# Fitting a nanobody to an acidic face of an AlpA regulator

Acidic side chains are costly to bury without polar partners, while hydrophobic ones need to be closely covered. This site on an AlpA family transcriptional regulator from Enterobacterales posed both problems at once, mixing glutamates with nonpolar residues across a helical surface and its neighbouring loops. Every structure described here, and every gain, loss or unchanged result, was computed rather than measured.

Target sequence: MESQKLLRLAQVRAKTGLCKSQIYAHMKEKQFPSSIKIGPTAVAWLEQEIDEWINIKISESRGVISN

Starting nanobody: EVQLVESGGGVVQPGGSLRLSCAASGFTLSTNSLYWYRQAAGIERELIASIGSWGFTFYVKSVKGRFTISRDNSENTMYLQMNSLRAEDTGLYYCAKFSDNYRYPDPLNPNSMAYWGQGTLVTVSS

Predicted structure:
Amino acid sequence: MESQKLLRLAQVRAKTGLCKSQIYAHMKEKQFPSSIKIGPTAVAWLEQEIDEWINIKISESRGVISN
Amino acid sequence: EVQLVESGGGVVQPGGSLRLSCAASGFTLSTNSLYWYRQAAGIERELIASIGSWGFTFYVKSVKGRFTISRDNSENTMYLQMNSLRAEDTGLYYCAKFSDNYRYPDPLNPNSMAYWGQGTLVTVSS
Repeated sequence: MESQKLLRLAQVRAKTGLCKSQIYAHMKEKQFPSSIKIGPTAVAWLEQEIDEWINIKISESRGVISN
Repeated sequence: EVQLVESGGGVVQPGGSLRLSCAASGFTLSTNSLYWYRQAAGIERELIASIGSWGFTFYVKSVKGRFTISRDNSENTMYLQMNSLRAEDTGLYYCAKFSDNYRYPDPLNPNSMAYWGQGTLVTVSS
């Protein structure tokens, strides 16, 4: 079974602590994973990309990497 | 079928520049994160820089401000522009990629990487 999982906005918010406006602002600046269109007005995110972003932010916060 | 091929290594003097290339095949670079690692003799591979599937770039402290990662999606190729090279930059430079279905992607852990290129040698000496 593939480990890929799609997350909807509410799940992304819960997992990252970001609000909707922050998520979309960061996406515009290429500072957050892109969404995948799953319907005419519905989008989702790959959980593995969200998890990667979280690990990047942790490493950045701890001074290991920087943008 | 995933293949990563590094090129552009060579011998340069301190303060010099090189541009490394990582030609990717078997996947689309624009939807995948890629990483540069380097390995000095007798030392484990260390992360240097990354470009995420969403275009976010990051660098470790020792190269920040000197190295620039980029990609050309039409050529399916990632680049590393290395400026102001120092003797301690000498080593074998690899590009690397996570497995397509890994669960806990950690760019700092080389054991998270499923695919590696052969490496390209950079020697910085006077």

Residues are numbered sequentially along each chain, not by an antibody scheme. In the starting design, the binder's CDR1 loop hydrogen-bonded to target Glu52, CDR2 reached from target Gln31 across Ile56 to the C-terminal tail, and CDR3 lay along the helical surface. Each mutant was made from, and compared with, the best design so far.

## CDR2 and the contacts near the target's tail

The first mutant changed phenylalanine 56 to leucine and tyrosine 59 to arginine, both in CDR2, and came out behind in the prediction. Phe56 had rested against target Gln31, Ile56 and Asn67, while Tyr59 had made a backbone hydrogen bond with target Ser66. No reliable complex emerged, and neither substitution could be blamed alone.

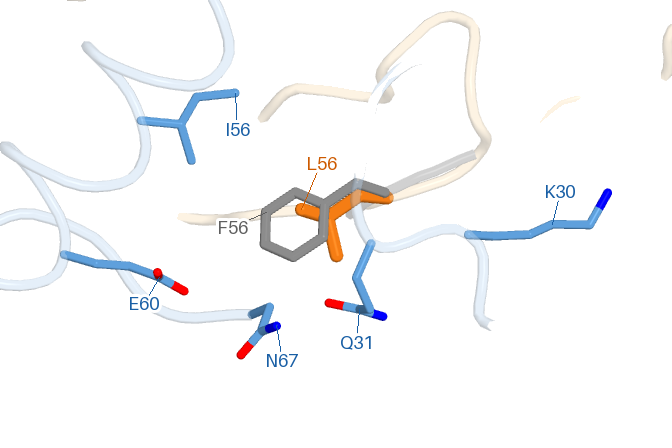
Phenylalanine 56 (gray) to leucine (orange), with target residues including Gln31, Ile56 and Asn67 in blue. These views use one predicted model apiece and draw its polar contacts as dashes; the text goes by what most predictions agree on, which may be fewer bonds.

Changing threonine 57 to asparagine in CDR2 left predicted affinity about the same. Both residues hydrogen-bonded to target Asn67 through their backbone, which probably made the side chain unimportant. Threonine stayed.

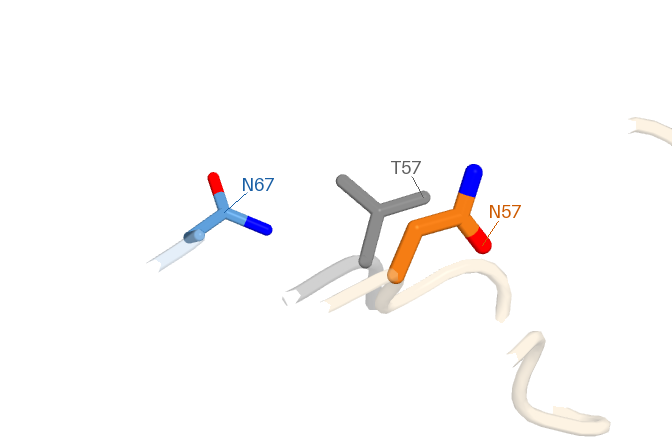
Threonine 57 to asparagine, beside target Asn67.

With leucine 108 to tryptophan in CDR3, predicted affinity was far lower. Leucine had nestled against target Ser59 and Val64. The mutant could not be placed with confidence, so crowding by the much larger indole ring was only a plausible explanation.

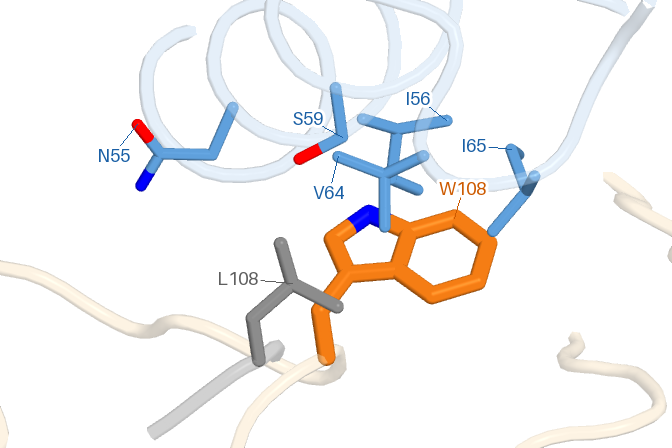
Leucine 108 to tryptophan, near target Ser59, Val64 and Ile65.

A CDR2 pair, tryptophan 54 to phenylalanine and phenylalanine 56 to leucine, fell behind in the prediction. Trp54 had covered target Gln31, Phe32, Pro33, Glu52, Trp53 and Ile56. Shrinking two nearby aromatic residues may have removed too much packing surface, though there was no dependable structure to confirm it.

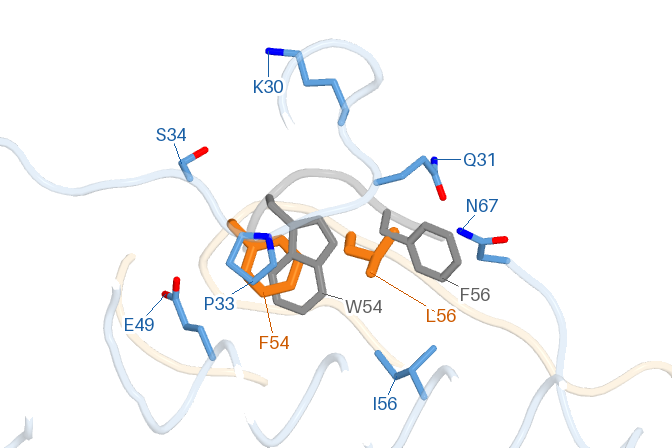
Tryptophan 54 to phenylalanine and phenylalanine 56 to leucine, with target Gln31, Pro33, Ile56 and Asn67.

Predicted affinity was higher for phenylalanine 56 to glutamine, which became the best design so far. Glutamine still touched target Gln31 and Asn67 but released Ile56. Meanwhile, binder Pro107 reached target Ile56 and binder Phe58 reached target Asn67. A slimmer, flexible side chain may have suited this polar edge and let its neighbours settle.

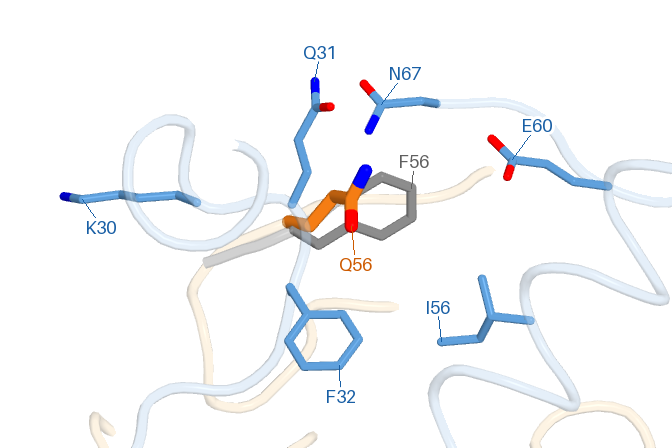
Phenylalanine 56 to glutamine, among target Gln31, Ile56 and Asn67.

## The helical face and its margins

In CDR3, proline 105 to tyrosine lowered predicted affinity. Tyrosine kept the contacts with target Gln48, Asp51 and Glu52 and the backbone hydrogen bond to Asn55. Binder Gln56 gained a hydrogen bond to target Gln31, but binder Pro107 left target Ile56, suggesting that proline's rigidity had helped shape the loop.

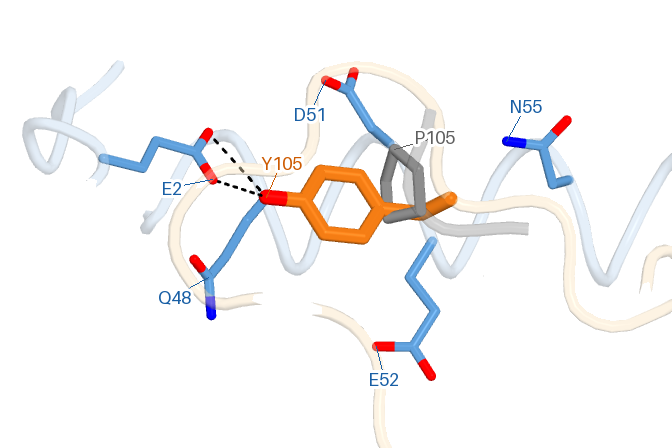
Proline 105 to tyrosine, with target Gln48, Asp51, Glu52 and Asn55.

Threonine 57 to histidine came out level in the prediction and was not kept. In this design, either residue merely grazed target Ser66 and Asn67, apparently leaving the side chain little to do.

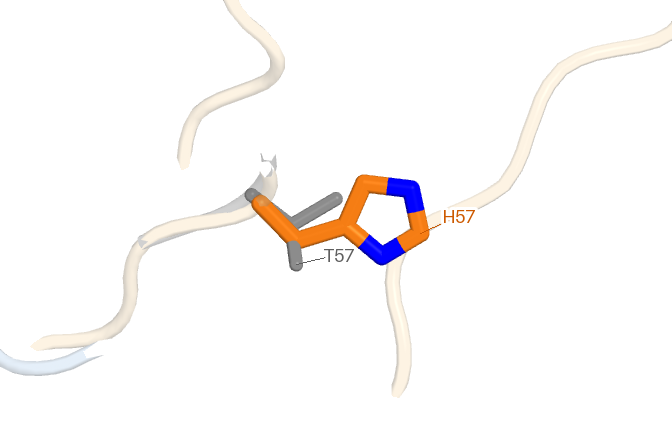
Threonine 57 to histidine, with no target residue near enough to draw.

Changing glycine 52 to proline in CDR2 put the mutant far ahead in the prediction, and it was carried forward. Glycine had only brushed target Glu52, whereas the proline ring lay against target Ile56. It probably filled a gap over that hydrophobic side chain and may also have stiffened the loop.

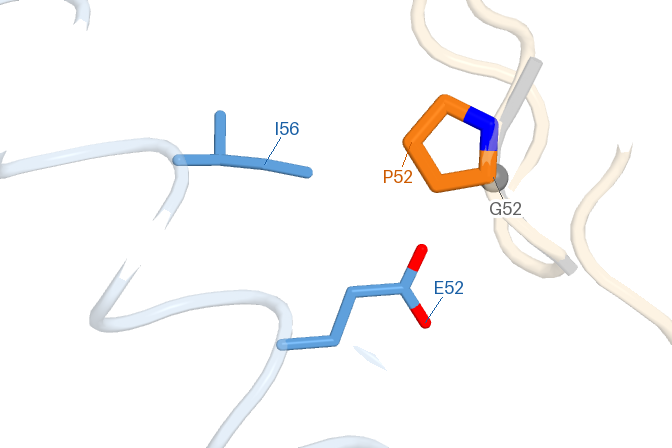
Binder glycine 52 to proline, beside target Glu52 and Ile56.

Together, glutamine 56 to methionine in CDR2 and tyrosine 102 to threonine in CDR3 made little difference to predicted affinity, and neither was retained. Methionine touched target Gln31 and Asn67, where glutamine by now touched only Gln31. Position 102 kept its backbone hydrogen bond to target Gln48, and binder Asn101 met target Glu2. The added contacts brought no evident benefit.

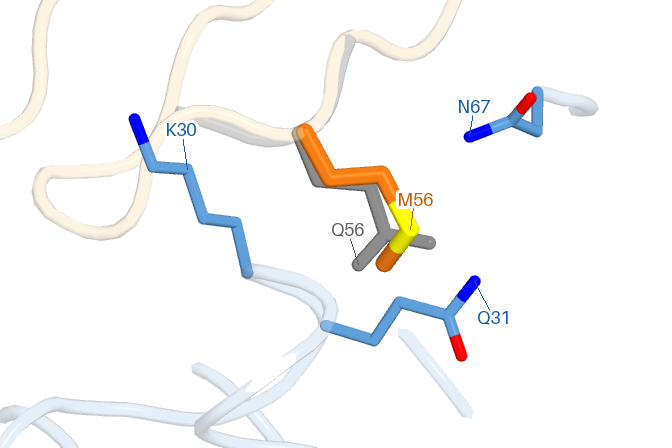
Glutamine 56 to methionine, with target Lys30, Gln31 and Asn67.

The prediction was also essentially unchanged for phenylalanine 58 to tyrosine in CDR2. The ring still covered target Ile56, Ile65 and Asn67 and added Ser66, while binder Gln56 regained target Asn67. The shared aromatic ring seemed to do the useful work, and phenylalanine remained.

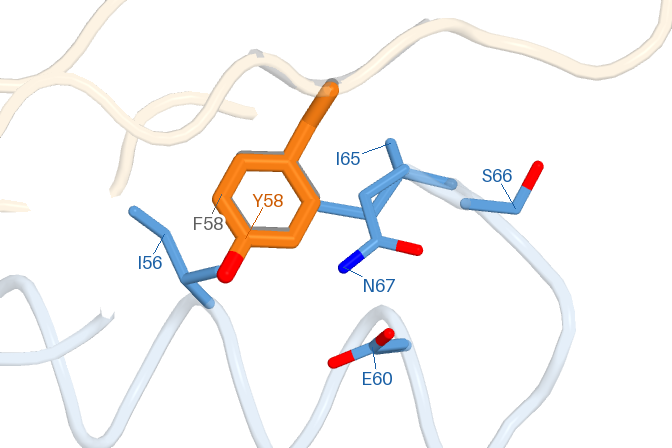
Phenylalanine 58 to tyrosine, near target Ile56, Ile65, Ser66 and Asn67.

Proline 52 to arginine came out far behind in the prediction. Arginine still touched target Ile56 and formed a salt bridge with target Glu52. Despite some new contacts elsewhere, binder Trp54 lost target Gln31 and Glu52, and binder Phe58 lost target Asn67. The long side chain appeared to disturb more packing than its charge could repay.

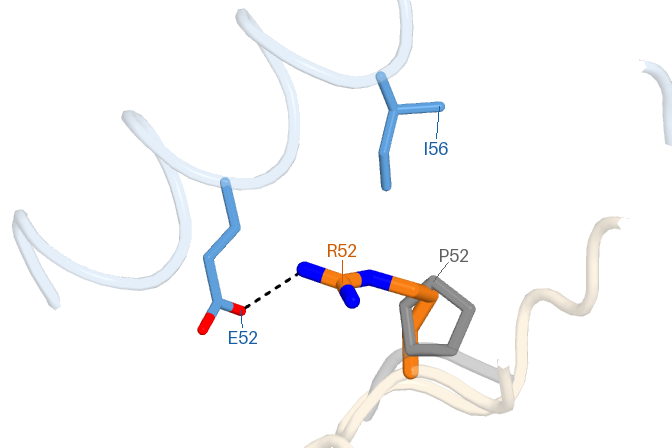
Binder proline 52 to arginine, with target Glu52 and Ile56.

Combining tryptophan 54 to phenylalanine with tyrosine 102 to asparagine gave lower predicted affinity. Phe54 gained backbone hydrogen bonds with target Gln31 and Phe32 but no longer packed against Gln31, and binder Ser53 lost its hydrogen bond to target Glu49. Asn102 kept the backbone bond to target Gln48 and added packing there. The lost contacts lay in CDR2, but this mutant could not separate the two substitutions.

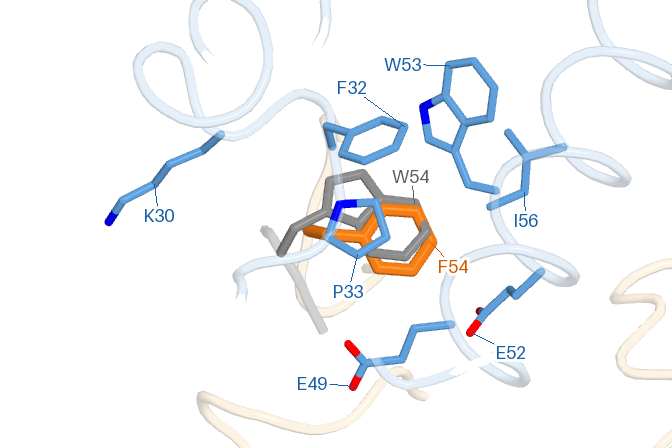
Tryptophan 54 to phenylalanine, with target Phe32, Pro33, Glu49 and Trp53.

## CDR3 and CDR1 around target Gln48 and Glu52

Predicted affinity dropped with phenylalanine 98 to aspartate in CDR3. A ring that had lain against target Glu52 gave way to a negative charge close to that glutamate, making repulsion a likely cause. Binder Pro107 also lost touch with target Ile56.

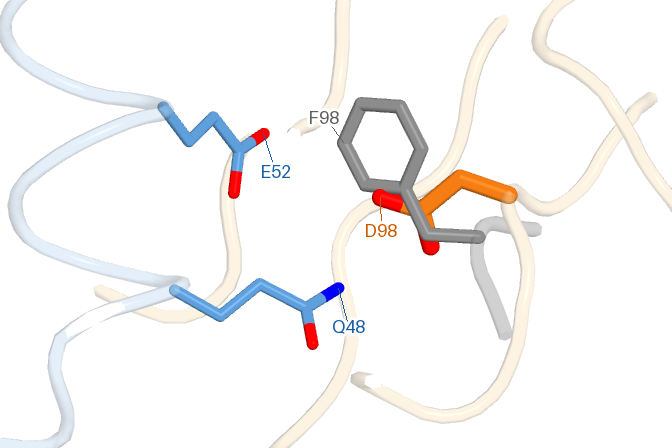
Phenylalanine 98 to aspartate, beside target Gln48 and Glu52.

A CDR3 mutant carrying asparagine 101 to serine and tyrosine 102 to threonine came out ahead in the prediction and became the best design so far. Asn101 had scarcely reached target Glu2 and Gln48, whereas Ser101 sat against Glu2. Thr102 preserved the backbone bond to target Gln48, and binder Asp100 gained contact with target Gln4. Smaller side chains may have let the loop approach the target's N-terminus, but neither substitution was tested alone.

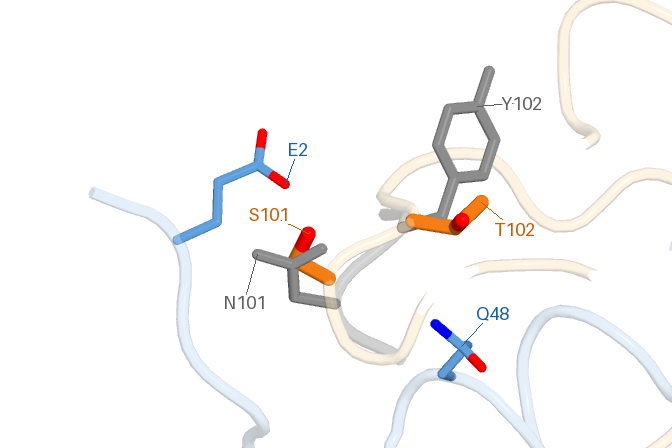
Asparagine 101 to serine and tyrosine 102 to threonine, with target Glu2 and Gln48.

In CDR1, serine 33 to threonine made predicted affinity far lower. The hydrogen bond to target Glu52 survived, and threonine also pressed against that residue. However, binder Asp100 lost its contact with target Gln4 and its backbone bond to Gln48, and binder Arg103 lost its salt bridge with target Glu2. One extra methyl group in a tight spot may have been enough to displace CDR3.

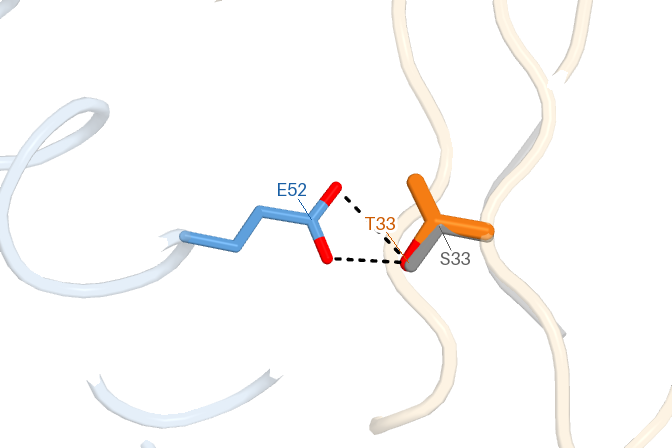
Serine 33 to threonine, next to target Glu52.

Phenylalanine 98 to arginine finished behind in the prediction. Arginine replaced the ring's packing on target Glu52 with a salt bridge and hydrogen-bonded to target Gln48. In exchange, binder Arg103 lost its salt bridge with target Glu2, and binder Leu108 left target Ser59. Since both charges had fared worse here, the position seemed to prefer neutral packing.

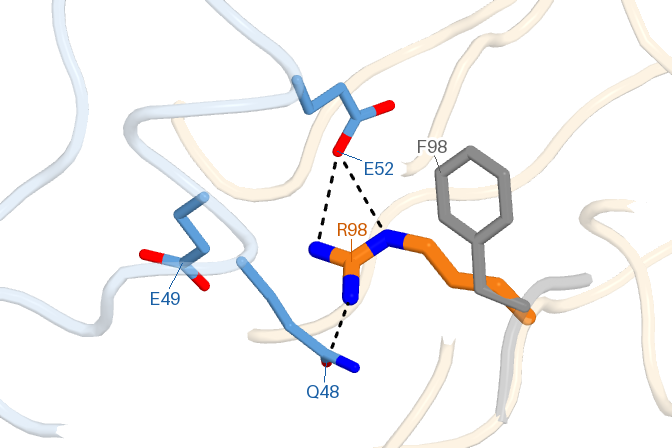
Phenylalanine 98 to arginine, with target Gln48, Glu49 and Glu52.

## The patch around target Phe32, Pro33 and Trp53

For tryptophan 54 to leucine in CDR2, predicted affinity was much lower. No trustworthy arrangement of the complex was found. Leucine was presumably too small to span the surface from target Gln31 to Ile56 as the indole had.

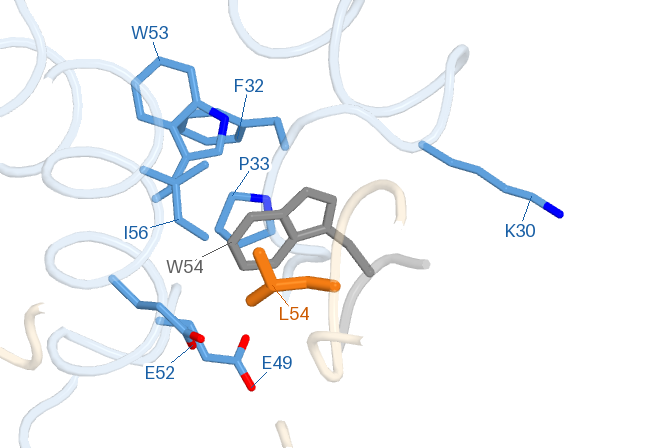
Tryptophan 54 to leucine, among target Phe32, Pro33, Trp53 and Ile56.

On its own, tryptophan 54 to phenylalanine came out far behind in the prediction. The smaller ring kept most of the patch but lost target Gln31. Binder Ser53, Phe58 and Asp100 also lost their respective contacts with target Glu49, Asn67 and Gln4. New hydrogen bonds from binder Gly55 to target Lys30 and from binder Gln56 to target Asn67 did not compensate, suggesting that the full indole helped seat the wider interface.

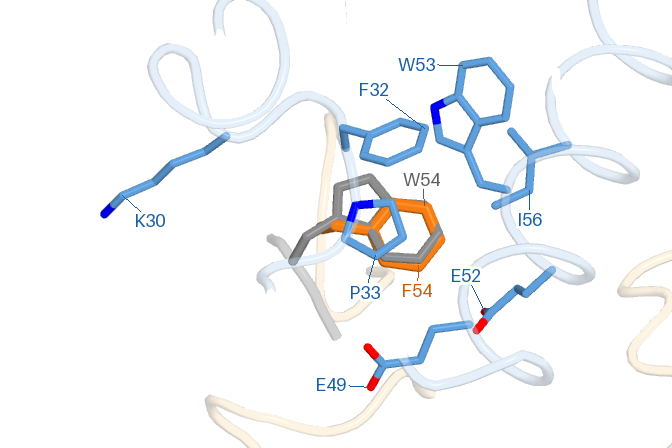
Tryptophan 54 to phenylalanine, near target Lys30, Phe32, Pro33, Glu49 and Trp53.

## The interface as a whole

The best design overall carried glycine 52 to proline, phenylalanine 56 to glutamine, asparagine 101 to serine and tyrosine 102 to threonine. Its predicted affinity was far higher than that of the starting nanobody, and its interface was modelled with confidence.

Final sequence: EVQLVESGGGVVQPGGSLRLSCAASGFTLSTNSLYWYRQAAGIERELIASIPSWGQTFYVKSVKGRFTISRDNSENTMYLQMNSLRAEDTGLYYCAKFSDSTRYPDPLNPNSMAYWGQGTLVTVSS

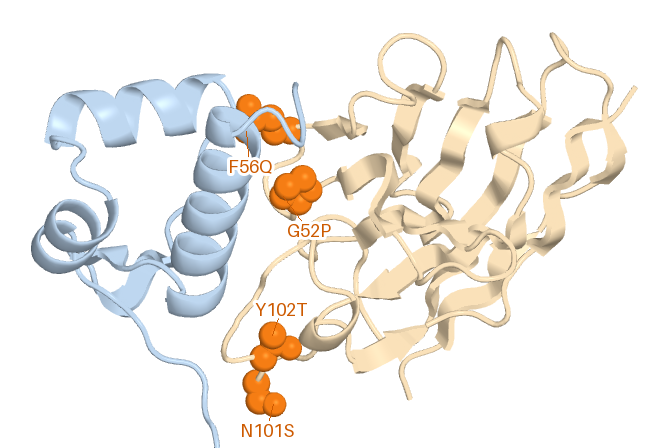
The final complex, with the target pale blue, the binder pale orange and the side chains that differ from the start as orange spheres.

The predictions favoured a binder that covered the target's nonpolar surface closely, with tryptophan at 54, a compact proline at 52 and an aromatic ring at 58 all meeting target Ile56. Around target Glu52, they favoured neutral partners: the small hydroxyl side chain of Ser33 and the ring of Phe98, alongside Tyr35, which was never varied. At the margins, they preferred glutamine to phenylalanine at 56 and the small polar pair Ser101 and Thr102, with Pro105 and Leu108 left in place. Position 57 tolerated both replacements tried.

The changes to avoid, by the same predictions, were shrinking residue 54, adding bulk at 33, 105 or 108, and placing a charge against target Glu52. Even on this acidic surface, arginine at 52 or 98 formed a salt bridge and still lowered predicted affinity, so fit appeared to matter more than matching charges.